Scientist: The target is a DUF3846 domain-containing protein, or possibly one domain of it: MSTTCTALVIPARLGDALKTVALEATTNTLQQLVGGHLESVSRGDWHVYLNAEGHLMNLPANIRAAQLIREAGLDLSDAARGTAVFLGRTERGGEADVPEHLLRRAAEMFGSPLAA

The starting binder is a nanobody, numbered sequentially along its chain: QVQLQESGGGLVQAGGSLRLSCAVSGSISGFDSVDWYRQAPGKQRELVASLTNGGSTKYADSVKGRFTITRDNAKNTVYLQMNSLKPEDTAVYYCHALRKDPYDPDTSYHYWGQGTQVTVSS

This is the structural model for those sequences.
């Protein structure tokens, strides 16, 4: 079983580029990326991790992440704060590479993510 | 904001027992389930035990008969009693709460604690 997944990382600051990151998708690694405790929203073949304390920590709204999530059918504009980390889901709910359809859509909307 | 705080992890000899606790901010009955996951180095996170709002339980095959999930609604706390521990149970254990979207069966909301380390020495 592969322990490394490709994630799409969208920073909240509009001046910071979207990134693709190869990472071991452990809860600890994801907590470090979002800067706190995790929450996630799962839908279909993907999920997005966010800081569960985004409002309490007064993190900035993540407009690009909210727009991408809306294109995927969900309105999370108030909840999408701080860094957003997108990954794929296996049929059993495990971690997988972010789906190509999200990468393509993100590139169309915001420009191609930088490889990190 | 939903917060989950685990406690009770530690180092224990094989065959020993530990009891994990997960304190939930707000009411645990507001979730469709409260669960325990674990993740060992180099492995995917796996469900260990699940407790639905209705009281149904599920367990991973590897822990059936050894682990028991329970709750105390008055304290908003969920417990994992772990008996007959094995080195293979060594992992970080995470409390998890699930809320299903009432209008969209394909959408679910997940909340995670920070984790508590369990190490079982041989």
């Amino acid at each position: 079983m592969s322990t490394t997944c490709t994630a799409l990382v969208i920073p909240a600051r509009l001046g910071d580029a979207l990134k693709t990151v190869a990472l071991e998708a452990t809860t600890n690694t994801l907590q470090q990326l979002v800067g706190g405790h995790l929450e996630s929203v799962s839908r279909g073949d993907w999920h997005v991790y966010l800081n569960a304390e985004g409002h309490l920590m007064n993190l900035p709204a993540n407009i690009r992440a909210a727009q991408l999530i809306r294109e995927a059918g969900l309105d999370l504009s108030d909840a999408a704060r701080g860094t957003a980390v997108f990954l794929g889901r296996t049929e059993r709910g495990g971690e997988a590479d972010v789906p190509e359809h999200l990468l393509r859509r993100a590139a169309e909307m915001f420009g191609s993510p930088l490889a990190a | 904001q939903v917060q989950l705080q685990e406690s009770g992890g530690g180092l224990v000899q094989a065959g020993g027992s530990l009891r994990l606790s997960c304190a939930v901010s707000g009411s645990i009955s507001g979730f469709d389930s409260v669960d325990w996951y674990r993740q060992a180095p180099g492995k995917q996170r796996e469900l260990v035990a699940s407790l639905t709002n209705g009281g149904s339980t599920k367990y991973a095959d590897s822990v059936k008969g050894r682990f028991t999930i329970t709750r105390d609604n008055a304290k908003n706390t969920v417990y994992l009693q772990m008996n007959s521990l094995k080195p293979e149970d060594t992992a970080v254990y995470y409390c998890h709460a699930l809320r299903k979207d009432p209008y969209d069966p394909d959408t679910s909301y997940h909340y995670w604690g920070q984790g508590t380390q369990v190490t079982v020495s041989s």

Where do they meet?

Colleague: All the structures and binding effects here come from computation, not measurement. The binder's CDR3 and the adjoining Trp112 run along a target strand from Leu38 to Arg43, pairing backbone to backbone. The binder's framework contributes too, with Gln44 against target Gly94 and Glu95, and Arg45 forming a salt bridge to Glu95. Each candidate is compared with the reference, the best design so far.

Scientist: What does S56R do, in CDR2?

Colleague: The predicted effect is neutral, so the reference stays. Neither serine nor arginine makes steady contact with the target from there.

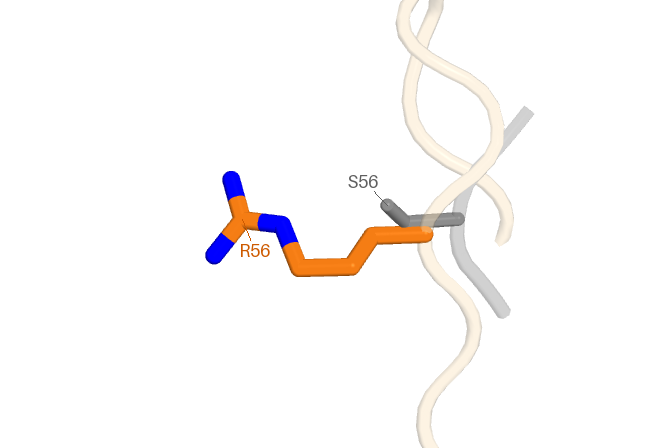
S56R, with no target residue near enough to draw; close-ups show old side chains in gray, new ones in orange and target residues in blue. Here and below, any dashes link polar atoms that lie close in one sampled model; the text goes by what most predictions agree on, which may be fewer bonds.

Scientist: And T107I, in CDR3?

Colleague: It is about as likely to bind, by the model, and isn't kept. Threonine hydrogen-bonds to target Arg43 and rests against Leu74. Isoleucine lies against both, so added nonpolar contact may offset the lost bond.

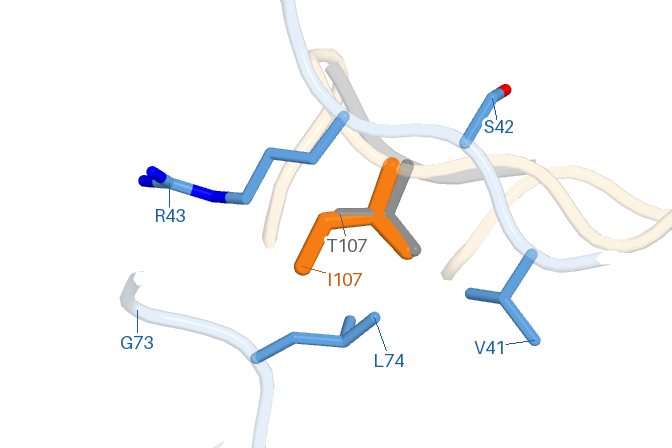
T107I beside target Val41, Arg43 and Leu74.

Scientist: What about Y111W, at the end of CDR3?

Colleague: That candidate is expected to be a stronger binder and becomes the reference. Tyrosine leans on target Glu39. Tryptophan does too, and adds a hydrogen bond to it, which may account for the gain.

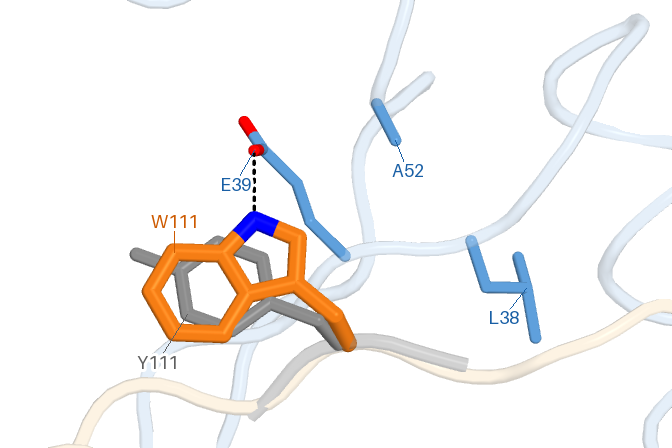
Y111W near target Leu38, Glu39 and Ala52.

Scientist: Then W111L, at the same position?

Colleague: The predicted effect is positive, and Leu111 is carried forward. Leucine gives up that hydrogen bond and only grazes target Leu38, Glu39 and Ala52, while the binder's Trp112 gains a hydrogen bond to Ser40. Perhaps the smaller side chain lets its neighbour settle; its own contacts don't explain the result.

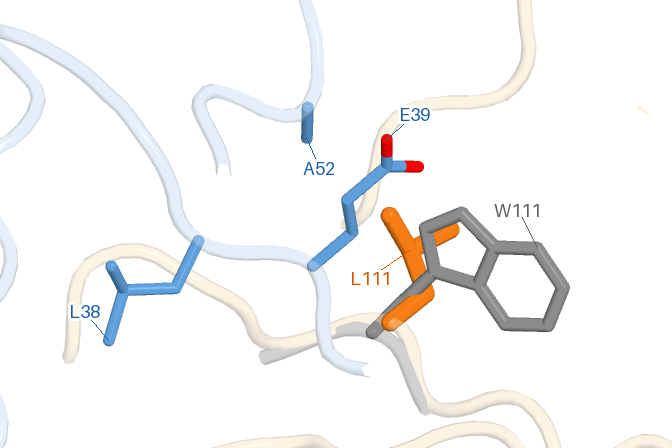
W111L near target Leu38, Glu39 and Ala52.

Scientist: How does S108Y fare, further back in CDR3?

Colleague: It is expected to bind much as the reference does, so serine stays. Both residues hydrogen-bond to target Ser42 backbone to backbone, which needs no particular side-chain group.

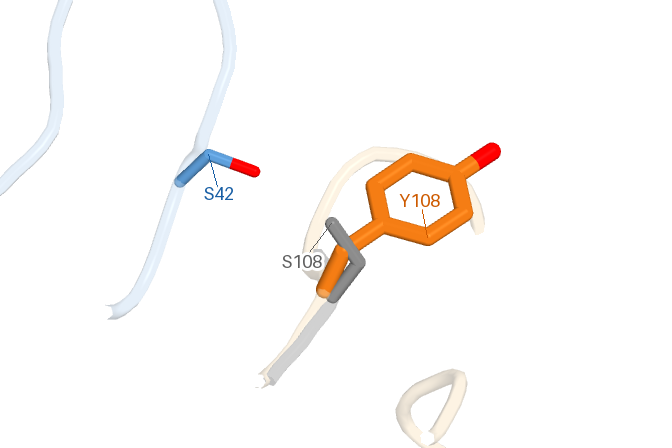
S108Y beside target Ser42.

Scientist: And S108P?

Colleague: It is far less likely to bind, by the model, and is dropped. No reliable bound arrangement emerges. Proline lacks a backbone NH and restricts the chain's shape, so it probably disrupts the pairing with target Ser42.

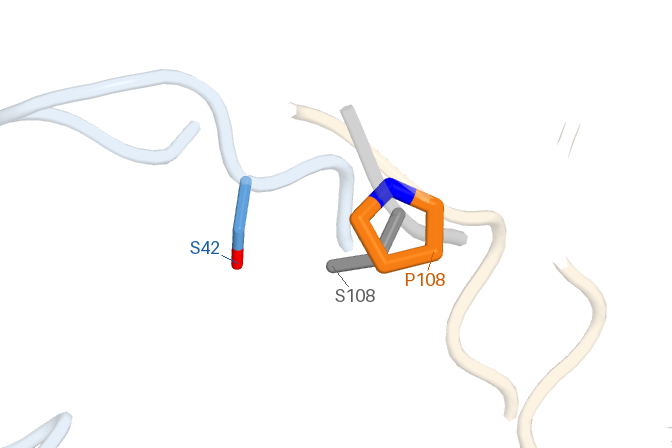
S108P laid onto the earlier design's pose, beside target Ser42.

Scientist: What happens with D106T, also in CDR3?

Colleague: Little change is predicted, and the reference stands. Aspartate hydrogen-bonds to the backbone of target Gly44, and threonine reaches it through its own backbone. The negative charge seems dispensable here.

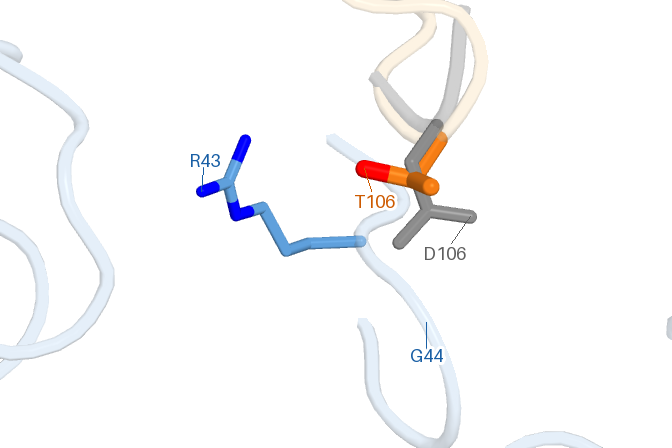
D106T near target Arg43 and Gly44.

Scientist: What about Y109T, along the same loop?

Colleague: The predicted effect is strongly negative, so tyrosine stays. Its ring lies against target Val41, whereas threonine only brushes Ser40 and Val41. The binder's Leu111 now presses on Glu39, but Trp112 loses its bond to Ser40. A short side chain probably leaves too much of the strand uncovered.

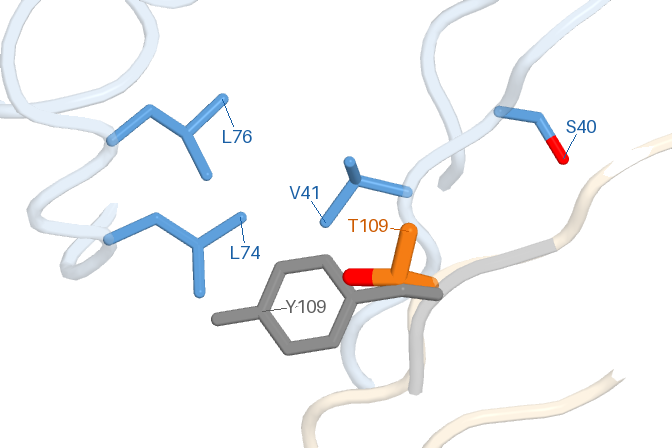
Y109T near target Ser40, Val41, Leu74 and Leu76.

Scientist: How about T107V?

Colleague: Its predicted effect is negligible, and it isn't adopted. Like isoleucine, valine trades the hydrogen bond to target Arg43 for close contact with it, while staying against Leu74. The hydroxyl appears optional.

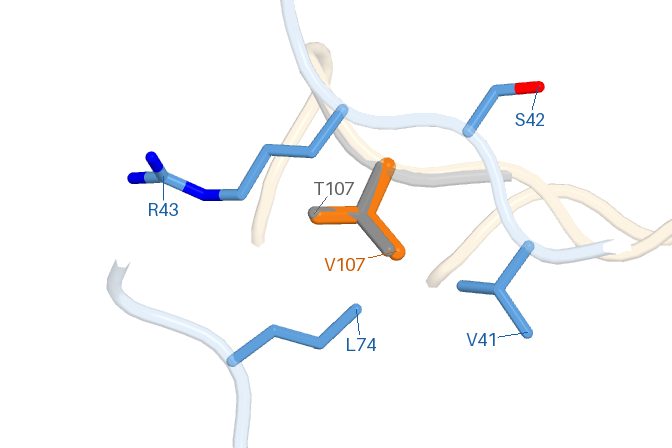
T107V beside target Val41, Arg43 and Leu74.

Scientist: And D104W, earlier in CDR3?

Colleague: This one is expected to be a weaker binder and is set aside. Aspartate forms a salt bridge with target Arg43, which the uncharged tryptophan hardly reaches. The binder's Asp106 takes over the bridge and pairs with the Gly44 backbone, but that apparently doesn't compensate.

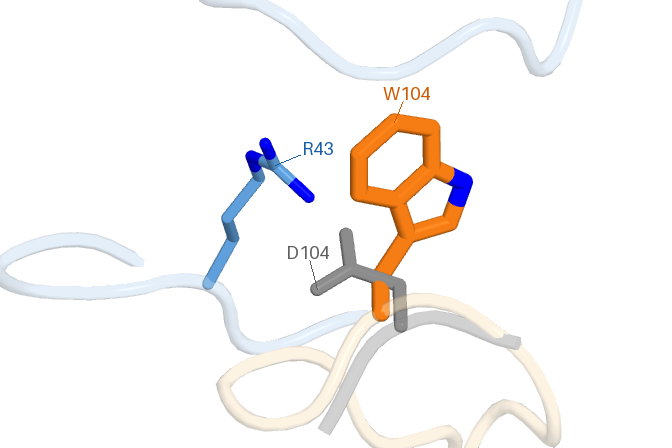
D104W near target Arg43.

Scientist: What if S33T in CDR1 comes with T107V, Y109F and H110Q in CDR3?

Colleague: That candidate is less likely to bind, by the model, so none is kept. Position 33 stays clear of the target, and Val107 sits as it does alone. Phe109 meets target Val41 and Leu76. Gln110 keeps histidine's hydrogen bonds to Ser40 and Ser42 but no longer lies snugly on Ser40. The binder's Gln44 also loses its close fit to Gly94 and Glu95, and Trp112 its Ser40 bond. No single edit can be blamed.

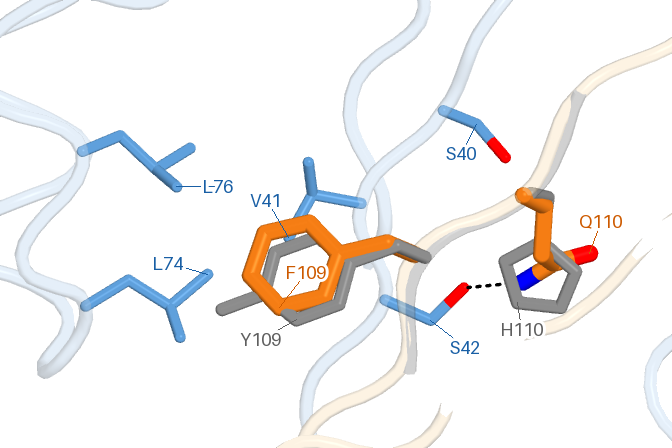
H110Q and Y109F near target Ser40, Val41, Ser42 and Leu76.

Scientist: And D106E, T107L, Y109Q and H110Q together?

Colleague: Their predicted effect is strongly negative, leaving the reference unchanged. Glu106 loses the bond to target Gly44, Leu107 holds only Leu74, and Gln109 merely skims the strand. The binder's Gln44 and Trp112 suffer the same losses as in the previous candidate. Removing the ring at 109 is a plausible contributor, given Y109T.

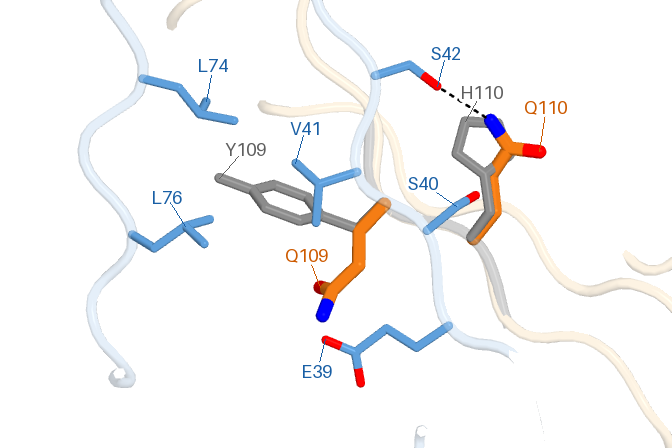
H110Q and Y109Q near target Glu39, Ser40, Val41 and Ser42.

Scientist: What does S108K do?

Colleague: It is expected to be neither a stronger nor a weaker binder, and isn't taken up. Lysine keeps the backbone bond to target Ser42, again suggesting that the main chain does the work here.

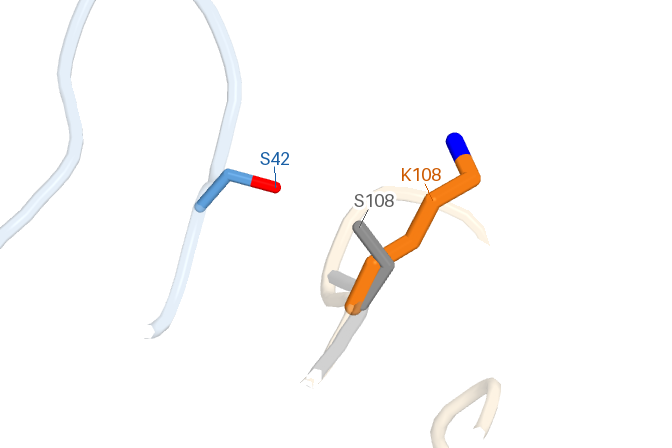
S108K beside target Ser42.

Scientist: And H110Y by itself?

Colleague: By the model, it is much less likely to bind, so histidine remains. Tyrosine preserves the backbone bond and close contact with target Ser40 but loses the hydrogen bond to Ser42. The binder's Gln44 also comes away from Gly94 and Glu95. The longer side chain may suit Ser42 poorly and unsettle the framework.

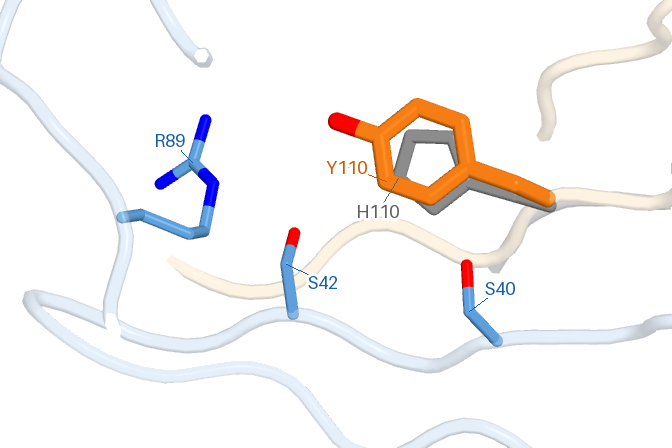
H110Y near target Ser40, Ser42 and Arg89.

Scientist: What about D104E, S108K, Y109R and L111E?

Colleague: The combination is expected to be a far weaker binder and is discarded. The nanobody shifts on the target. Glu104 leaves Arg43 for Thr27, Lys108 pairs with Leu38 and Ser40 instead of Ser42, Arg109 moves to Tyr49, and Glu111 forms a salt bridge with Arg89. These new contacts seemingly can't replace the original strand alignment.

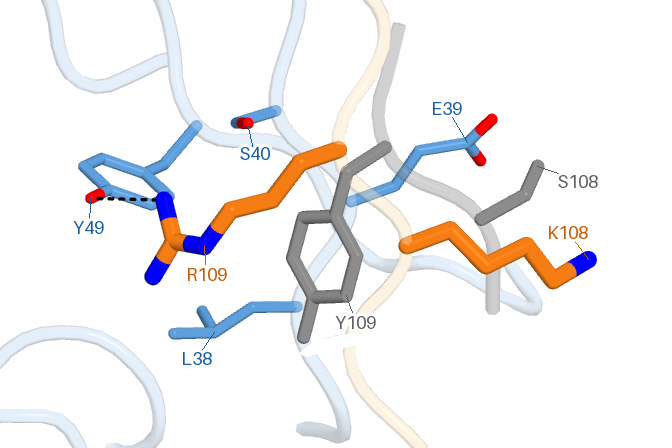
Y109R and S108K near target Leu38, Glu39, Ser40 and Tyr49, with the old binder laid onto the new pose.

Scientist: How do D106Y, T107M, S108H and Y109T fare?

Colleague: The predicted effect is heavily negative, and the reference holds. Tyr106 trades the bond to target Gly44 for contact with Arg43, Met107 reaches Val41, Leu74 and Leu76, and His108 keeps the Ser42 pairing. Thr109 sits on Glu39 instead of Val41, and the binder's Trp112 loses its Ser40 bond. Y109T is very costly alone, so it could explain this.

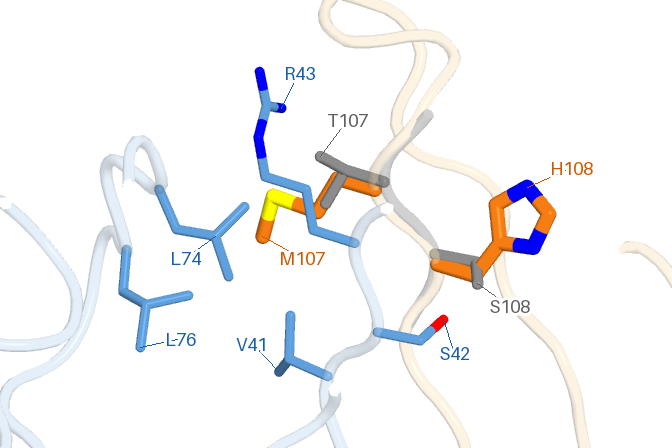
T107M and S108H near target Val41, Ser42, Leu74 and Leu76.

Scientist: And D101E, D104E, T107W and S108Y, all in CDR3?

Colleague: This candidate is more likely to bind, by the model, and becomes the reference. Trp107 nestles among target Val41, Ser42, Arg43, Trp46, Ile69, Ala72 and Leu74, and hydrogen-bonds to the Ala72 backbone. Its broad ring suits that largely nonpolar patch between strand and helix. Glu104 swaps the Arg43 salt bridge for contact with Leu74, which Glu101 just grazes. Tyr108 keeps the Ser42 pairing, while the binder's Tyr109 moves from Val41 to lie against Glu39 and hydrogen-bond to it. Tryptophan is a plausible driver, but no candidate isolates it.

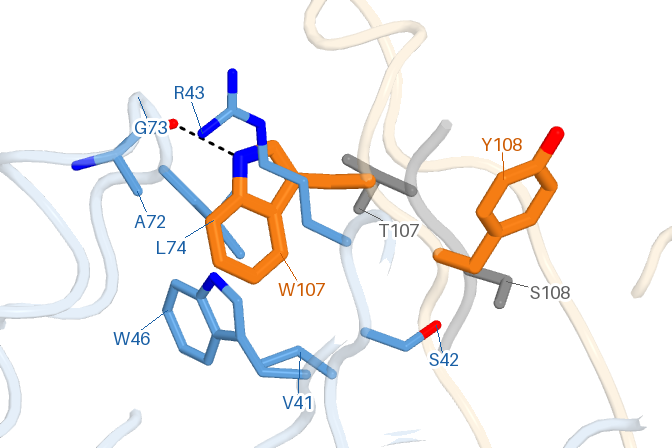
T107W and S108Y near target Val41, Ser42, Arg43, Trp46, Ala72 and Leu74.

Scientist: From there, what do E101W, D106T, W107Q and Y108S do?

Colleague: They are expected to make a much weaker binder and aren't kept. Gln107 hydrogen-bonds to target Arg43 and touches Leu74, but leaves the rest of the patch bare. Trp101 makes only glancing contact, and Ser108 keeps its pairing. Thr106 bonds to Gly44 and Glu104 bridges to Arg43, yet the binder's His110 and Trp112 loosen on Ser40. The added polar contacts seem a poor substitute for the buried ring.

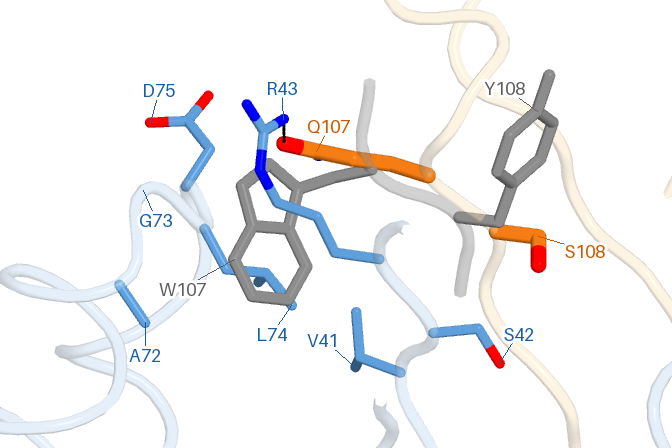
W107Q and Y108S near target Val41, Ser42, Arg43, Ala72 and Leu74.

Scientist: And E101D, W107V, Y108S and L111Y?

Colleague: The predicted effect is sharply negative, so the reference is retained. Val107 reaches only target Arg43 and Leu74. Asp101 has no steady contact, Ser108 still pairs with Ser42, and Tyr111 leans on Glu39. The binder's Tyr109 returns to Val41, losing its Glu39 bond, and both Glu104 and Asp106 form salt bridges with Arg43. Removing tryptophan and undoing the favorable Leu111 probably both matter.

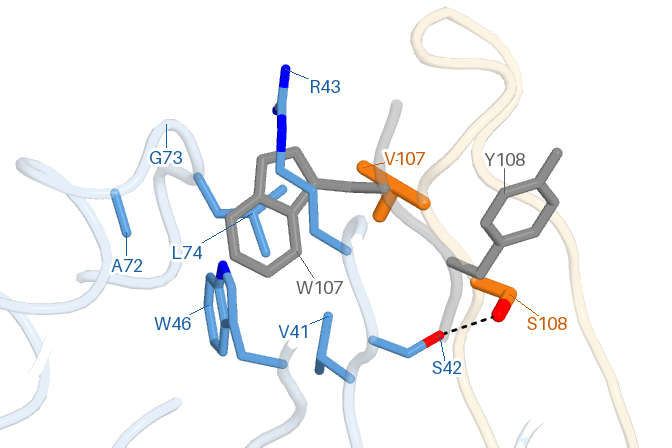
W107V and Y108S near target Val41, Ser42, Arg43, Trp46 and Leu74.

Scientist: Which design comes out best overall?

Colleague: The one carrying D101E, D104E, T107W, S108Y and Y111L. It is expected to be a far stronger binder than the start, and its interface is predicted with confidence: QVQLQESGGGLVQAGGSLRLSCAVSGSISGFDSVDWYRQAPGKQRELVASLTNGGSTKYADSVKGRFTITRDNAKNTVYLQMNSLKPEDTAVYYCHALRKEPYEPDWYYHLWGQGTQVTVSS

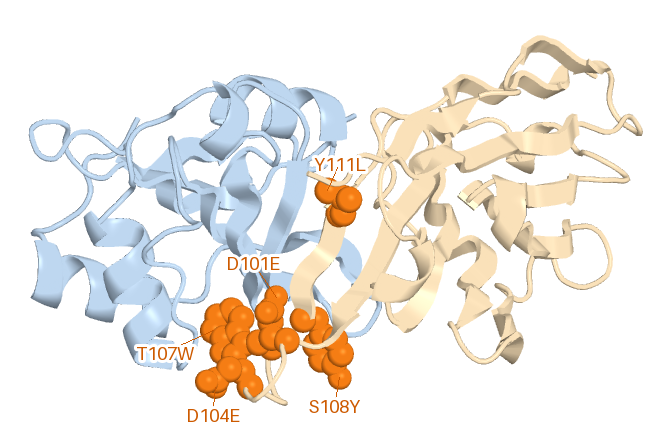
The final complex, with the target pale blue, the binder pale orange and side chains that differ from the start as orange spheres.

Scientist: So what does this target want from a binder?

Colleague: The predictions favor backbone pairing from binder positions 108, 110 and 112 to target Ser42, Ser40 and Leu38, supported by framework Gln44 and Arg45 around target Glu95. Position 108 accepts serine, tyrosine or lysine, but not proline. They favor tyrosine at 109 to cover the strand, histidine at 110 to reach Ser42, and leucine over an aromatic at 111. At 107, small nonpolar residues only match threonine, while tryptophan, seen only alongside other edits, fills the patch around target Trp46, Ile69 and Leu74. A salt bridge to target Arg43 appears optional once that patch is filled. They argue against threonine at 109, tyrosine at 110, tryptophan at 104, and combinations that pull the strand pairing out of alignment.